# Interface mutations in a nanobody designed against an acyl carrier protein

The starting design is a nanobody (VHH) of 115 residues, modelled with all three complementarity-determining regions (CDRs) against an acyl carrier protein from Micromonospora.

Target sequence: MSSRLVRLVADVLALPVDQVDAQTGPATTAAWVSLRHLQIVAAVEDTYGIAITPREIRAVRSVADLRELLARRGIEE

Starting nanobody sequence: QLQLVESGGGLVQAGGSMRLSCAASRNIGDDRVGWHRQAPGKQRELVAKIFDGRTFYADSVKGRFTISRDNTKNTVYLQMNSLKVEDTAVYYCAALDYGEIQEYWGQGTQVTVSS

Structure prediction before any mutation:
Amino acid sequence: MSSRLVRLVADVLALPVDQVDAQTGPATTAAWVSLRHLQIVAAVEDTYGIAITPREIRAVRSVADLRELLARRGIEE
Amino acid sequence: QLQLVESGGGLVQAGGSMRLSCAASRNIGDDRVGWHRQAPGKQRELVAKIFDGRTFYADSVKGRFTISRDNTKNTVYLQMNSLKVEDTAVYYCAALDYGEIQEYWGQGTQVTVSS
């Protein structure tokens, strides 16, 4: 079963969920352009009820980074 | 270069309402915009933000404050209702540019809520 985070990223990128994994990011995924980056962040903020800082936004380079960000906040994806 | 100018601050009685404006020097229709505040002796805190039809509010202002955007005027608003003395602060707007993930800040507008 894919995680909520993986489904969220797949939805924003308009990709099948089986094409999104921990290594998916702007460098490896053509659909993950700057606008989609901010849309993914906004969807994470909305889904998990948190505010993500600009420094954190700049540090996200993959789904794994988003998972780590949530983990630091004590949030299970 | 993006310039942001806040306006609409001033003195208001508790229970009252006030609307702040954040006017941008260029089109920011797609940019993420947030309102922050800093009370004396406290750290600056995010109050509300808007991006791509999504909004976020700090727990302390939910149900009382509303962020909105008018793209025809390159302006973001913060409607503040049911104001409390605890809402007294300098309010800043900040915009985040897509391409460089770079923040731009206004100079702030004072809001003072008297009992």

All structures and binding outcomes described here are computational estimates, and none has been measured. Residues are numbered sequentially along each chain, without an antibody numbering scheme.

In CDR1, R32 forms a salt bridge with target E45 and a hydrogen bond to the backbone of target I52. CDR2 adds salt bridges from K49 to target E45 and from R54 to target D46, and R54 also rests against target A42 and A43. In the same loop, F51 covers target L38, Q39 and A42, D52 hydrogen-bonds to target Q39, and F56 lies against target I50 and A51. The contacts of CDR3 are largely nonpolar. L96 and E103 meet target P54, Y98 meets target L35 and L38, and I101 sits against target L38, I57 and R58, with a backbone hydrogen bond to R58.

Each trial makes one mutation in the nanobody and is compared with the parent sequence, meaning the best design up to that point.

## 1. F56N

F56N, in CDR2, gives a predicted gain. The phenylalanine lies against target I50 and A51, whereas the asparagine only grazes target D46. Elsewhere, binder F51 reaches target L35, binder R32 loses its hydrogen bond to target I52, and binder R54 leaves target A43. Because so much contact is given up, these changes do not readily explain the improvement. F56N is carried forward into the parent sequence.

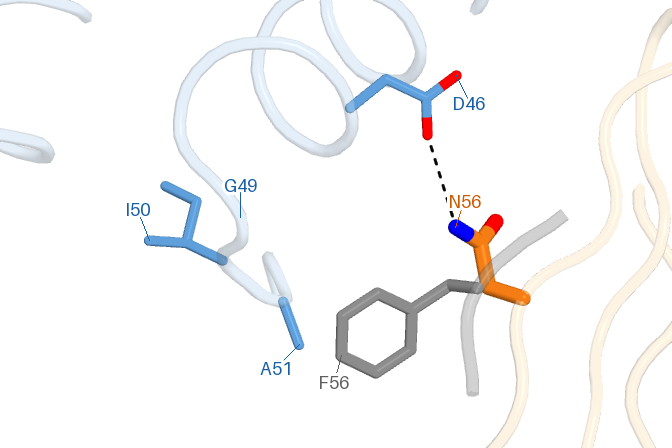
F56N, with the old side chain in gray, the new one in orange, and target D46, G49, I50 and A51 in blue. Throughout, dashed lines are the polar contacts of just the one model drawn; the text counts only contacts that most of the models share.

## 2. D52N

Predicted affinity is lower with D52N in CDR2. The aspartate hydrogen-bonds to target Q39, but its uncharged counterpart finds no lasting partner, and the nanobody shifts. Binder R32 gains contact with target E45, A51 and I52, while binder K49 loses its salt bridge and binder F51 parts from target L35 and L38. The carboxylate may help hold CDR2 in position, and D52 is retained.

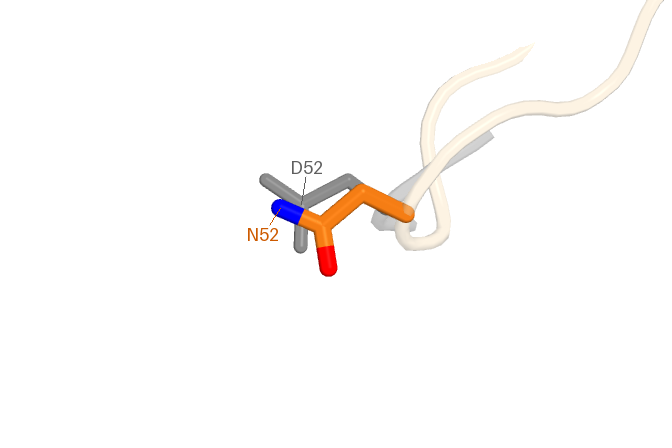
D52N, with the old binder superposed on the new pose and no target residue near enough to draw.

## 3. E103M

The CDR3 mutation E103M is predicted to be strongly deleterious. The glutamate rests against target P54, and with methionine the complex can no longer be modelled reliably. A nonpolar side chain might seem a good neighbour for proline, so this contact alone does not account for the loss. The parent sequence keeps E103.

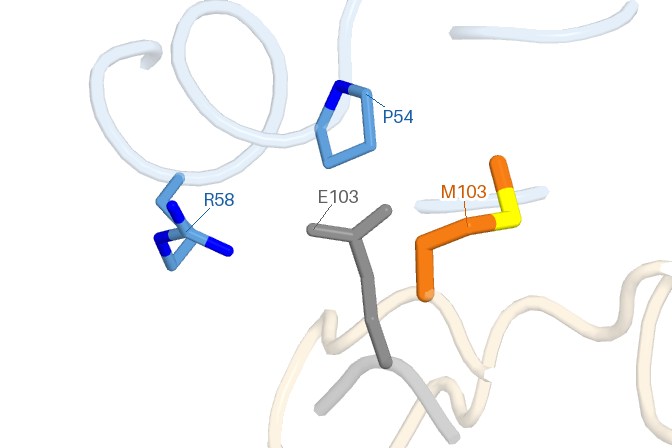
E103M beside target P54 and R58.

## 4. N56Y

N56Y, in CDR2, is disfavored by the calculation. Tyrosine trades the faint contact with target D46 for packing against target A51. It also restores the hydrogen bond from binder R32 to target I52 and the contact of binder R54 with target A43. The interface thus resembles the starting one, and both aromatic residues rank below asparagine, suggesting that a bulky ring suits this site poorly. N56 stays.

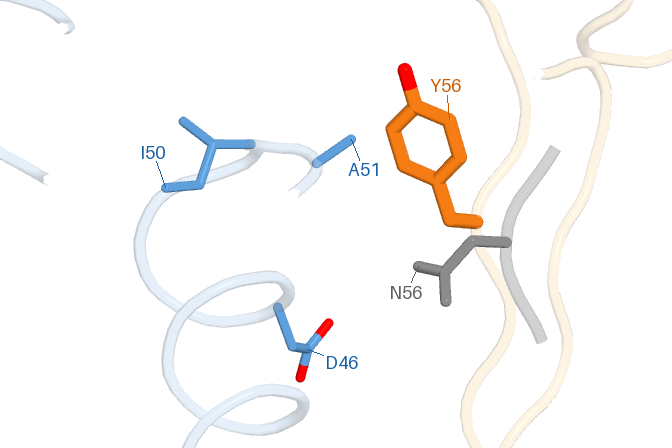
N56Y with target D46, I50 and A51.

## 5. G29I

G29I, in CDR1, produces a large predicted gain. Neither glycine nor isoleucine makes a persistent contact with the target, so the interface offers no direct explanation. One possibility is that replacing flexible glycine with a β-branched residue restricts CDR1 to a shape that suits the complex. G29I joins F56N in the parent sequence.

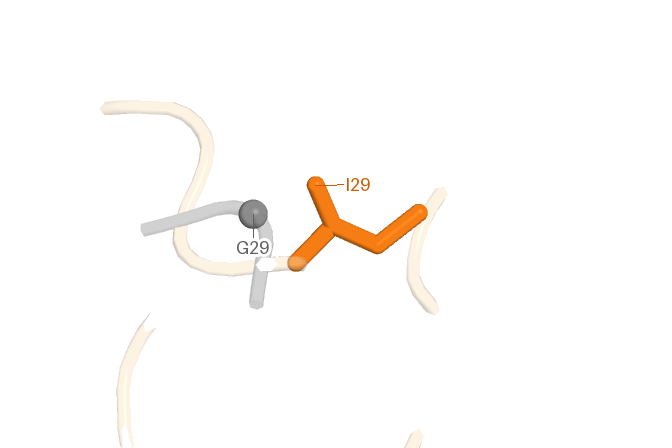
G29I, with no target residue close enough to be shown.

## 6. F51V

A large predicted loss follows from F51V in CDR2. The phenyl ring spans target L35, L38, Q39 and A42, whereas valine reaches only A42. Both side chains are hydrophobic, which suggests that the difficulty lies in valine's short reach across this surface. The mutation is not kept.

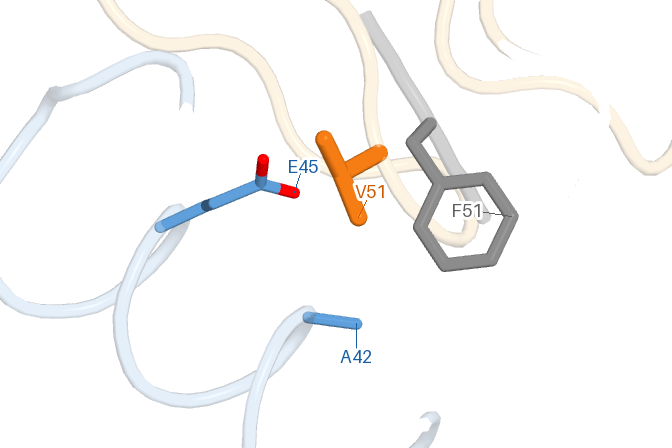
F51V near target A42 and E45, with the old binder overlaid on the new pose.

## 7. K49N

With K49N in CDR2, predicted affinity is much lower. The lysine's salt bridge to target E45 becomes a hydrogen bond from asparagine, and binder N56 also gains a hydrogen bond to that glutamate. Neutral amides appear to be a poor substitute for a long, positively charged side chain at this acidic patch. K49 remains in the parent sequence.

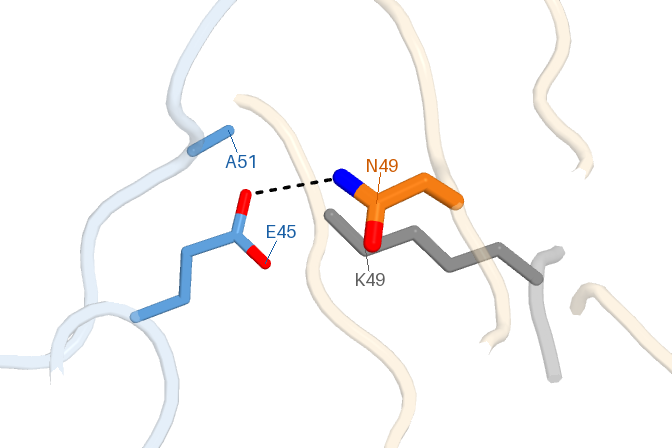
K49N alongside target E45 and A51.

## 8. F51R

The calculation favors F51R in CDR2. Arginine gives up the ring's contacts with target L35, L38 and Q39, but stays against A42 and forms a salt bridge with target D46. Binder K49 gains a salt bridge to D46 as well. Valine loses the same packing with nothing in return, so the benefit plausibly comes from a side chain long enough to bring positive charge to the aspartate. The parent sequence now carries G29I, F51R and F56N.

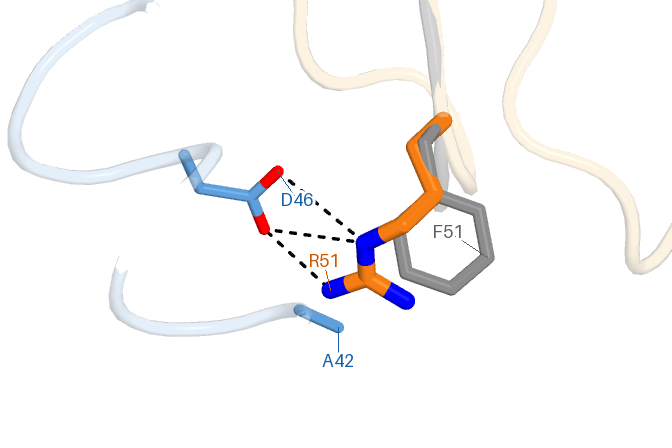
F51R with target A42 and D46, the old binder being superposed on the new pose.

## 9. N56R

N56R, in CDR2, is predicted to be deleterious. In the current parent sequence, the asparagine hydrogen-bonds to the backbone of target D46 and sits against target G49. Arginine preserves both interactions and adds a hydrogen bond to the backbone of target T47, so the contacts do not explain the decline. Accommodating a larger, more flexible residue may cost more than that bond returns. N56 is kept.

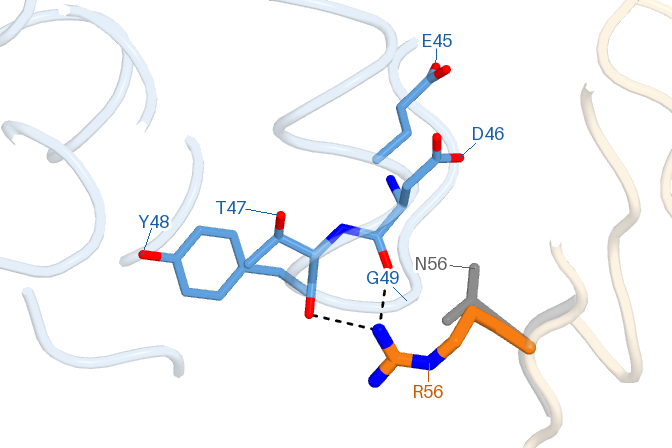
N56R beside the target segment from E45 to G49.

## 10. R51L

R51L, in CDR2, brings a large predicted loss. Leucine cannot reproduce the arginine's salt bridge with target D46, and the variant has no dependable placement on the target. Together with the valine result, this suggests that smaller aliphatic residues offer neither the broad surface of phenylalanine nor the reach and charge of arginine. The parent sequence retains R51.

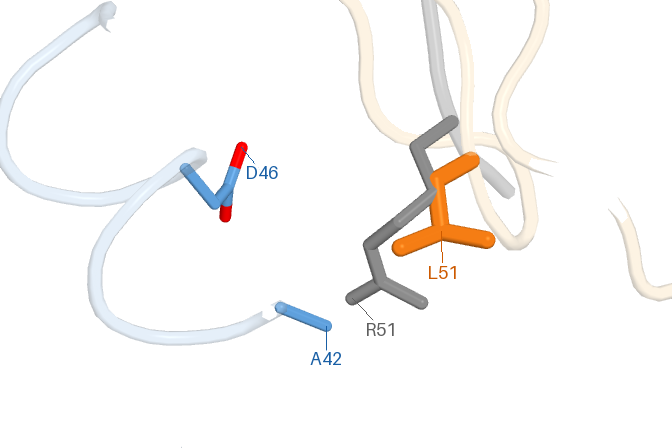
R51L next to target A42 and D46.

## 11. R54K

The CDR2 mutation R54K is predicted to be neutral. Lysine still lies against target D46 but does not form the salt bridge that arginine makes. Since binder K49 and R51 already pair with that aspartate, a further ionic partner may add little. The parent sequence is unchanged.

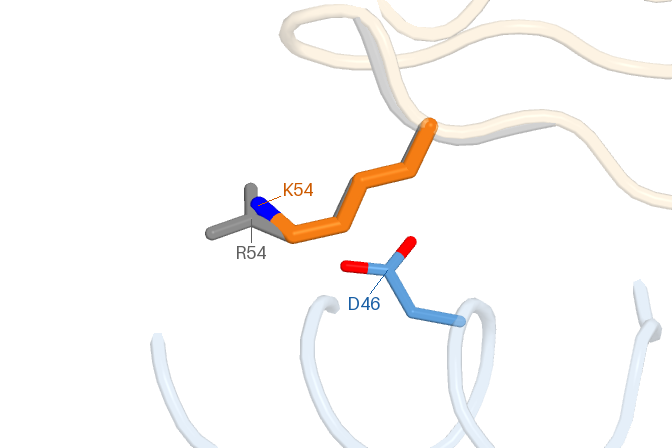
R54K with target D46.

## 12. R32S

Predicted affinity falls with R32S in CDR1. Arginine lies along target E45 and A51, pairs with the charge of E45 and hydrogen-bonds to the backbone of target I52, while serine merely brushes E45. Binder K49 also loses its hydrogen bond to the E45 backbone and its contact with target G49, and binder Y98 no longer rests on E45. R32 thus seems to support its neighbours as well as engaging the target, and it is retained.

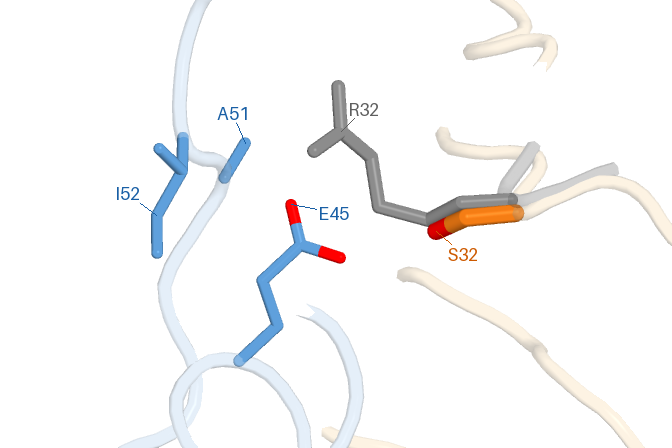
R32S among target E45, A51 and I52.

## 13. L96D

L96D, in CDR3, is strongly disfavored by the calculation. Leucine fits against the nonpolar side chains of target P54 and I57, and the aspartate variant yields no reliable model of the complex. A likely reason is that aspartate removes this hydrophobic fit and introduces a charge that is costly to bury. L96 stays.

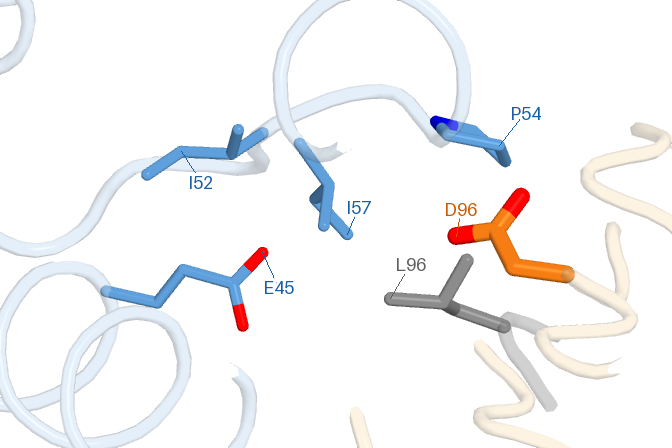
L96D with target E45, I52, P54 and I57.

## 14. R54N

R54N, in CDR2, leaves predicted affinity essentially unchanged. Asparagine remains against target D46 and replaces the salt bridge with a hydrogen bond. As with lysine, losing the ion pair has no evident cost, and here even the positive charge appears dispensable. With no gain to adopt, the parent sequence keeps R54.

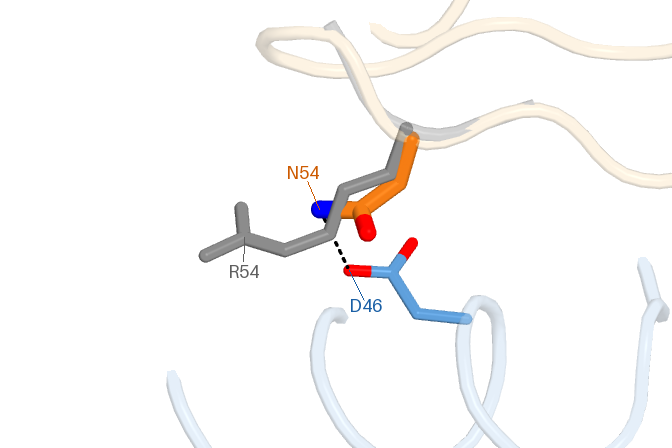
R54N beside target D46.

## 15. L96Q

L96Q, in CDR3, lowers predicted affinity sharply. Once the leucine that meets target P54 and I57 is replaced, the position of the nanobody becomes uncertain. Glutamine is uncharged, so charge alone cannot explain the losses at this site. The nonpolar character or the branched shape of leucine probably matters, and the mutation is discarded.

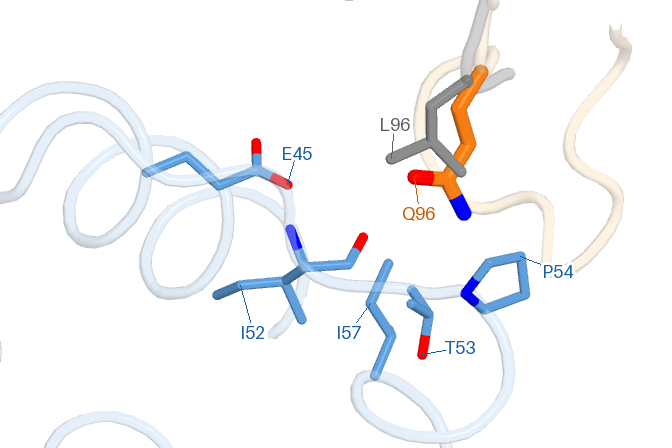
L96Q, with the variant superposed on the earlier design's pose, near target E45, I52, T53, P54 and I57.

## 16. D31F

The calculation is indifferent to D31F in CDR1. Neither residue keeps up any contact with the target, which is consistent with the tolerance of so large a chemical change. Added hydrophobicity in CDR1 therefore does not seem sufficient to reproduce the effect of G29I. The parent sequence keeps D31.

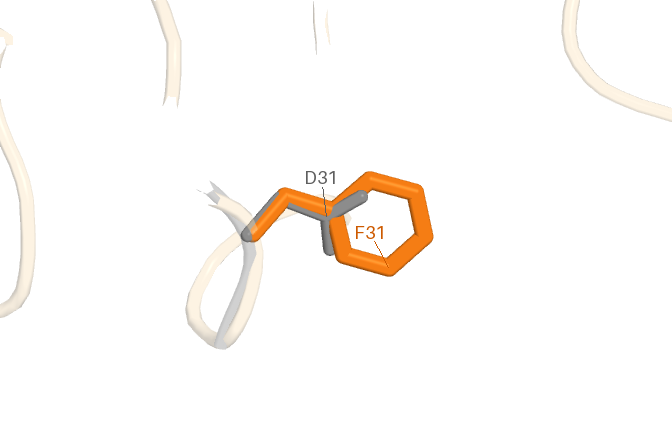
D31F, with no target residue within drawing range.

## 17. N56Q

N56Q, in CDR2, gives a predicted loss. Glutamine preserves the hydrogen bond to the backbone of target D46, but leans on D46 itself instead of target G49. The extra methylene may spoil the fit beside the target loop. Phenylalanine, tyrosine, arginine and glutamine are all larger than asparagine and each ranks below it, pointing to a preference for a compact residue. N56 is retained.

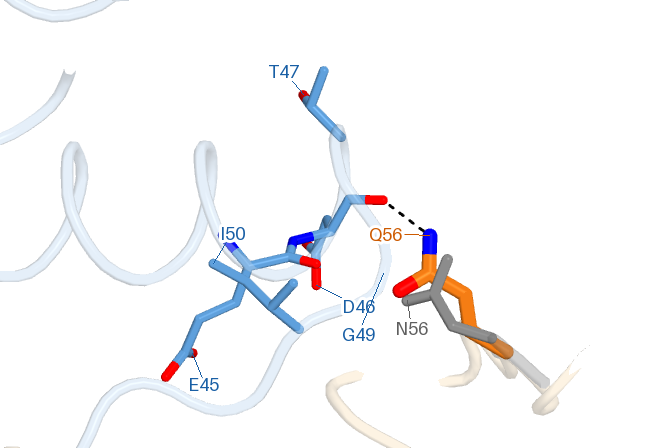
N56Q with target E45, D46, T47, G49 and I50.

## 18. Q102P

Q102P, in CDR3, is predicted to be highly deleterious. The glutamine makes only a glancing contact with target P54, and proline makes no stable one. The nanobody also moves, separating binder L96 from target P54 and I57, and binder R51 from target A42. Proline restricts the backbone and lacks an amide hydrogen, so it may distort CDR3 and thereby displace more important residues. Q102 stays.

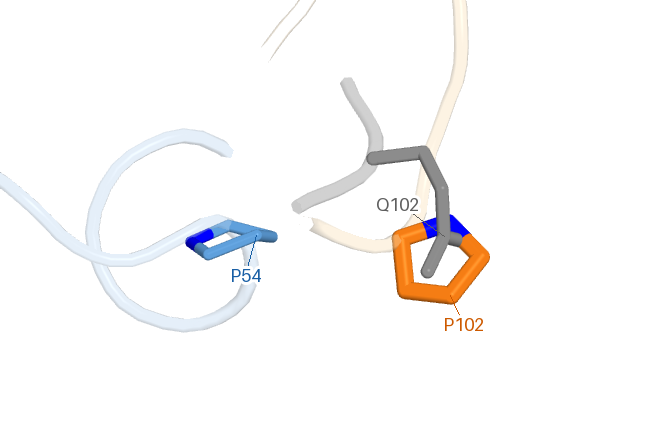
Q102P near target P54.

## 19. L96W

A large predicted loss accompanies L96W in CDR3. Leucine sits against target P54 and I57, whereas tryptophan leaves the complex without a well-defined arrangement. The indole is hydrophobic but probably too bulky for this space. Alongside aspartate and glutamine, it suggests that the site selects for both size and nonpolar character. The parent sequence is unchanged.

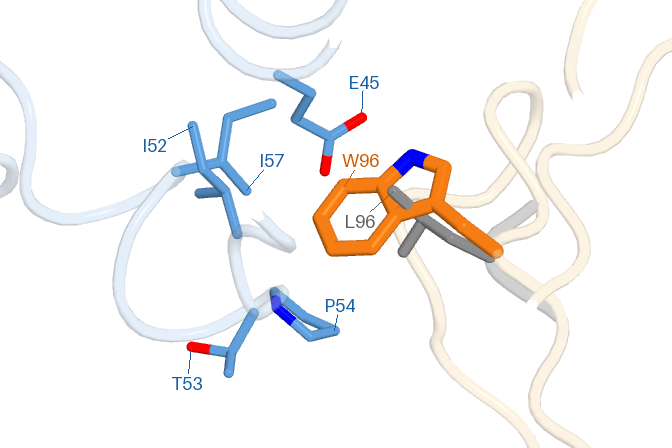
L96W with target E45, I52, T53, P54 and I57.

## The resulting design and the preferences of the target

The best design is the one from trial 8, carrying G29I, F51R and F56N. Its predicted affinity is far higher than that of the starting design, and its interface is modelled with confidence.

Final nanobody sequence: QLQLVESGGGLVQAGGSMRLSCAASRNIIDDRVGWHRQAPGKQRELVAKIRDGRTNYADSVKGRFTISRDNTKNTVYLQMNSLKVEDTAVYYCAALDYGEIQEYWGQGTQVTVSS

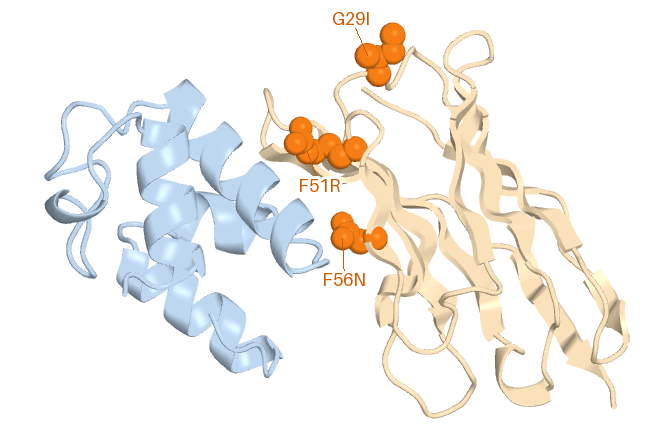
The whole final complex, with the target in pale blue, the binder in pale orange and the side chains that differ from the start as orange spheres.

The predictions favor long, positively charged side chains around the target's helical acidic pair, E45 and D46. Binder R32 pairs with E45, binder K49 and R51 pair with D46, and binder Y98 adds a hydrogen bond to E45. Binder R54 also pairs with D46, although lysine or asparagine serves about as well. At the adjoining target loop, a compact asparagine is preferred at binder position 56, where it meets target G49 and the D46 backbone. The nanobody's framework residue L46 covers target I50 and A51.

Against target P54 and I57, the predictions favor a medium-sized hydrophobic residue, with leucine well ahead of every alternative tried at binder position 96. Binder I101 extends this contact to target L38 and R58, though, like Y98 and L46, it is untested by mutation. Glutamate is strongly preferred to methionine at binder position 103, and isoleucine to glycine at position 29, for reasons that the contacts do not reveal.

On this evidence, a binder for this surface should avoid short neutral residues at positions 32 and 49, valine or leucine at 51, asparagine in place of aspartate at 52, larger side chains at 56, polar or oversized residues at 96, and proline at 102.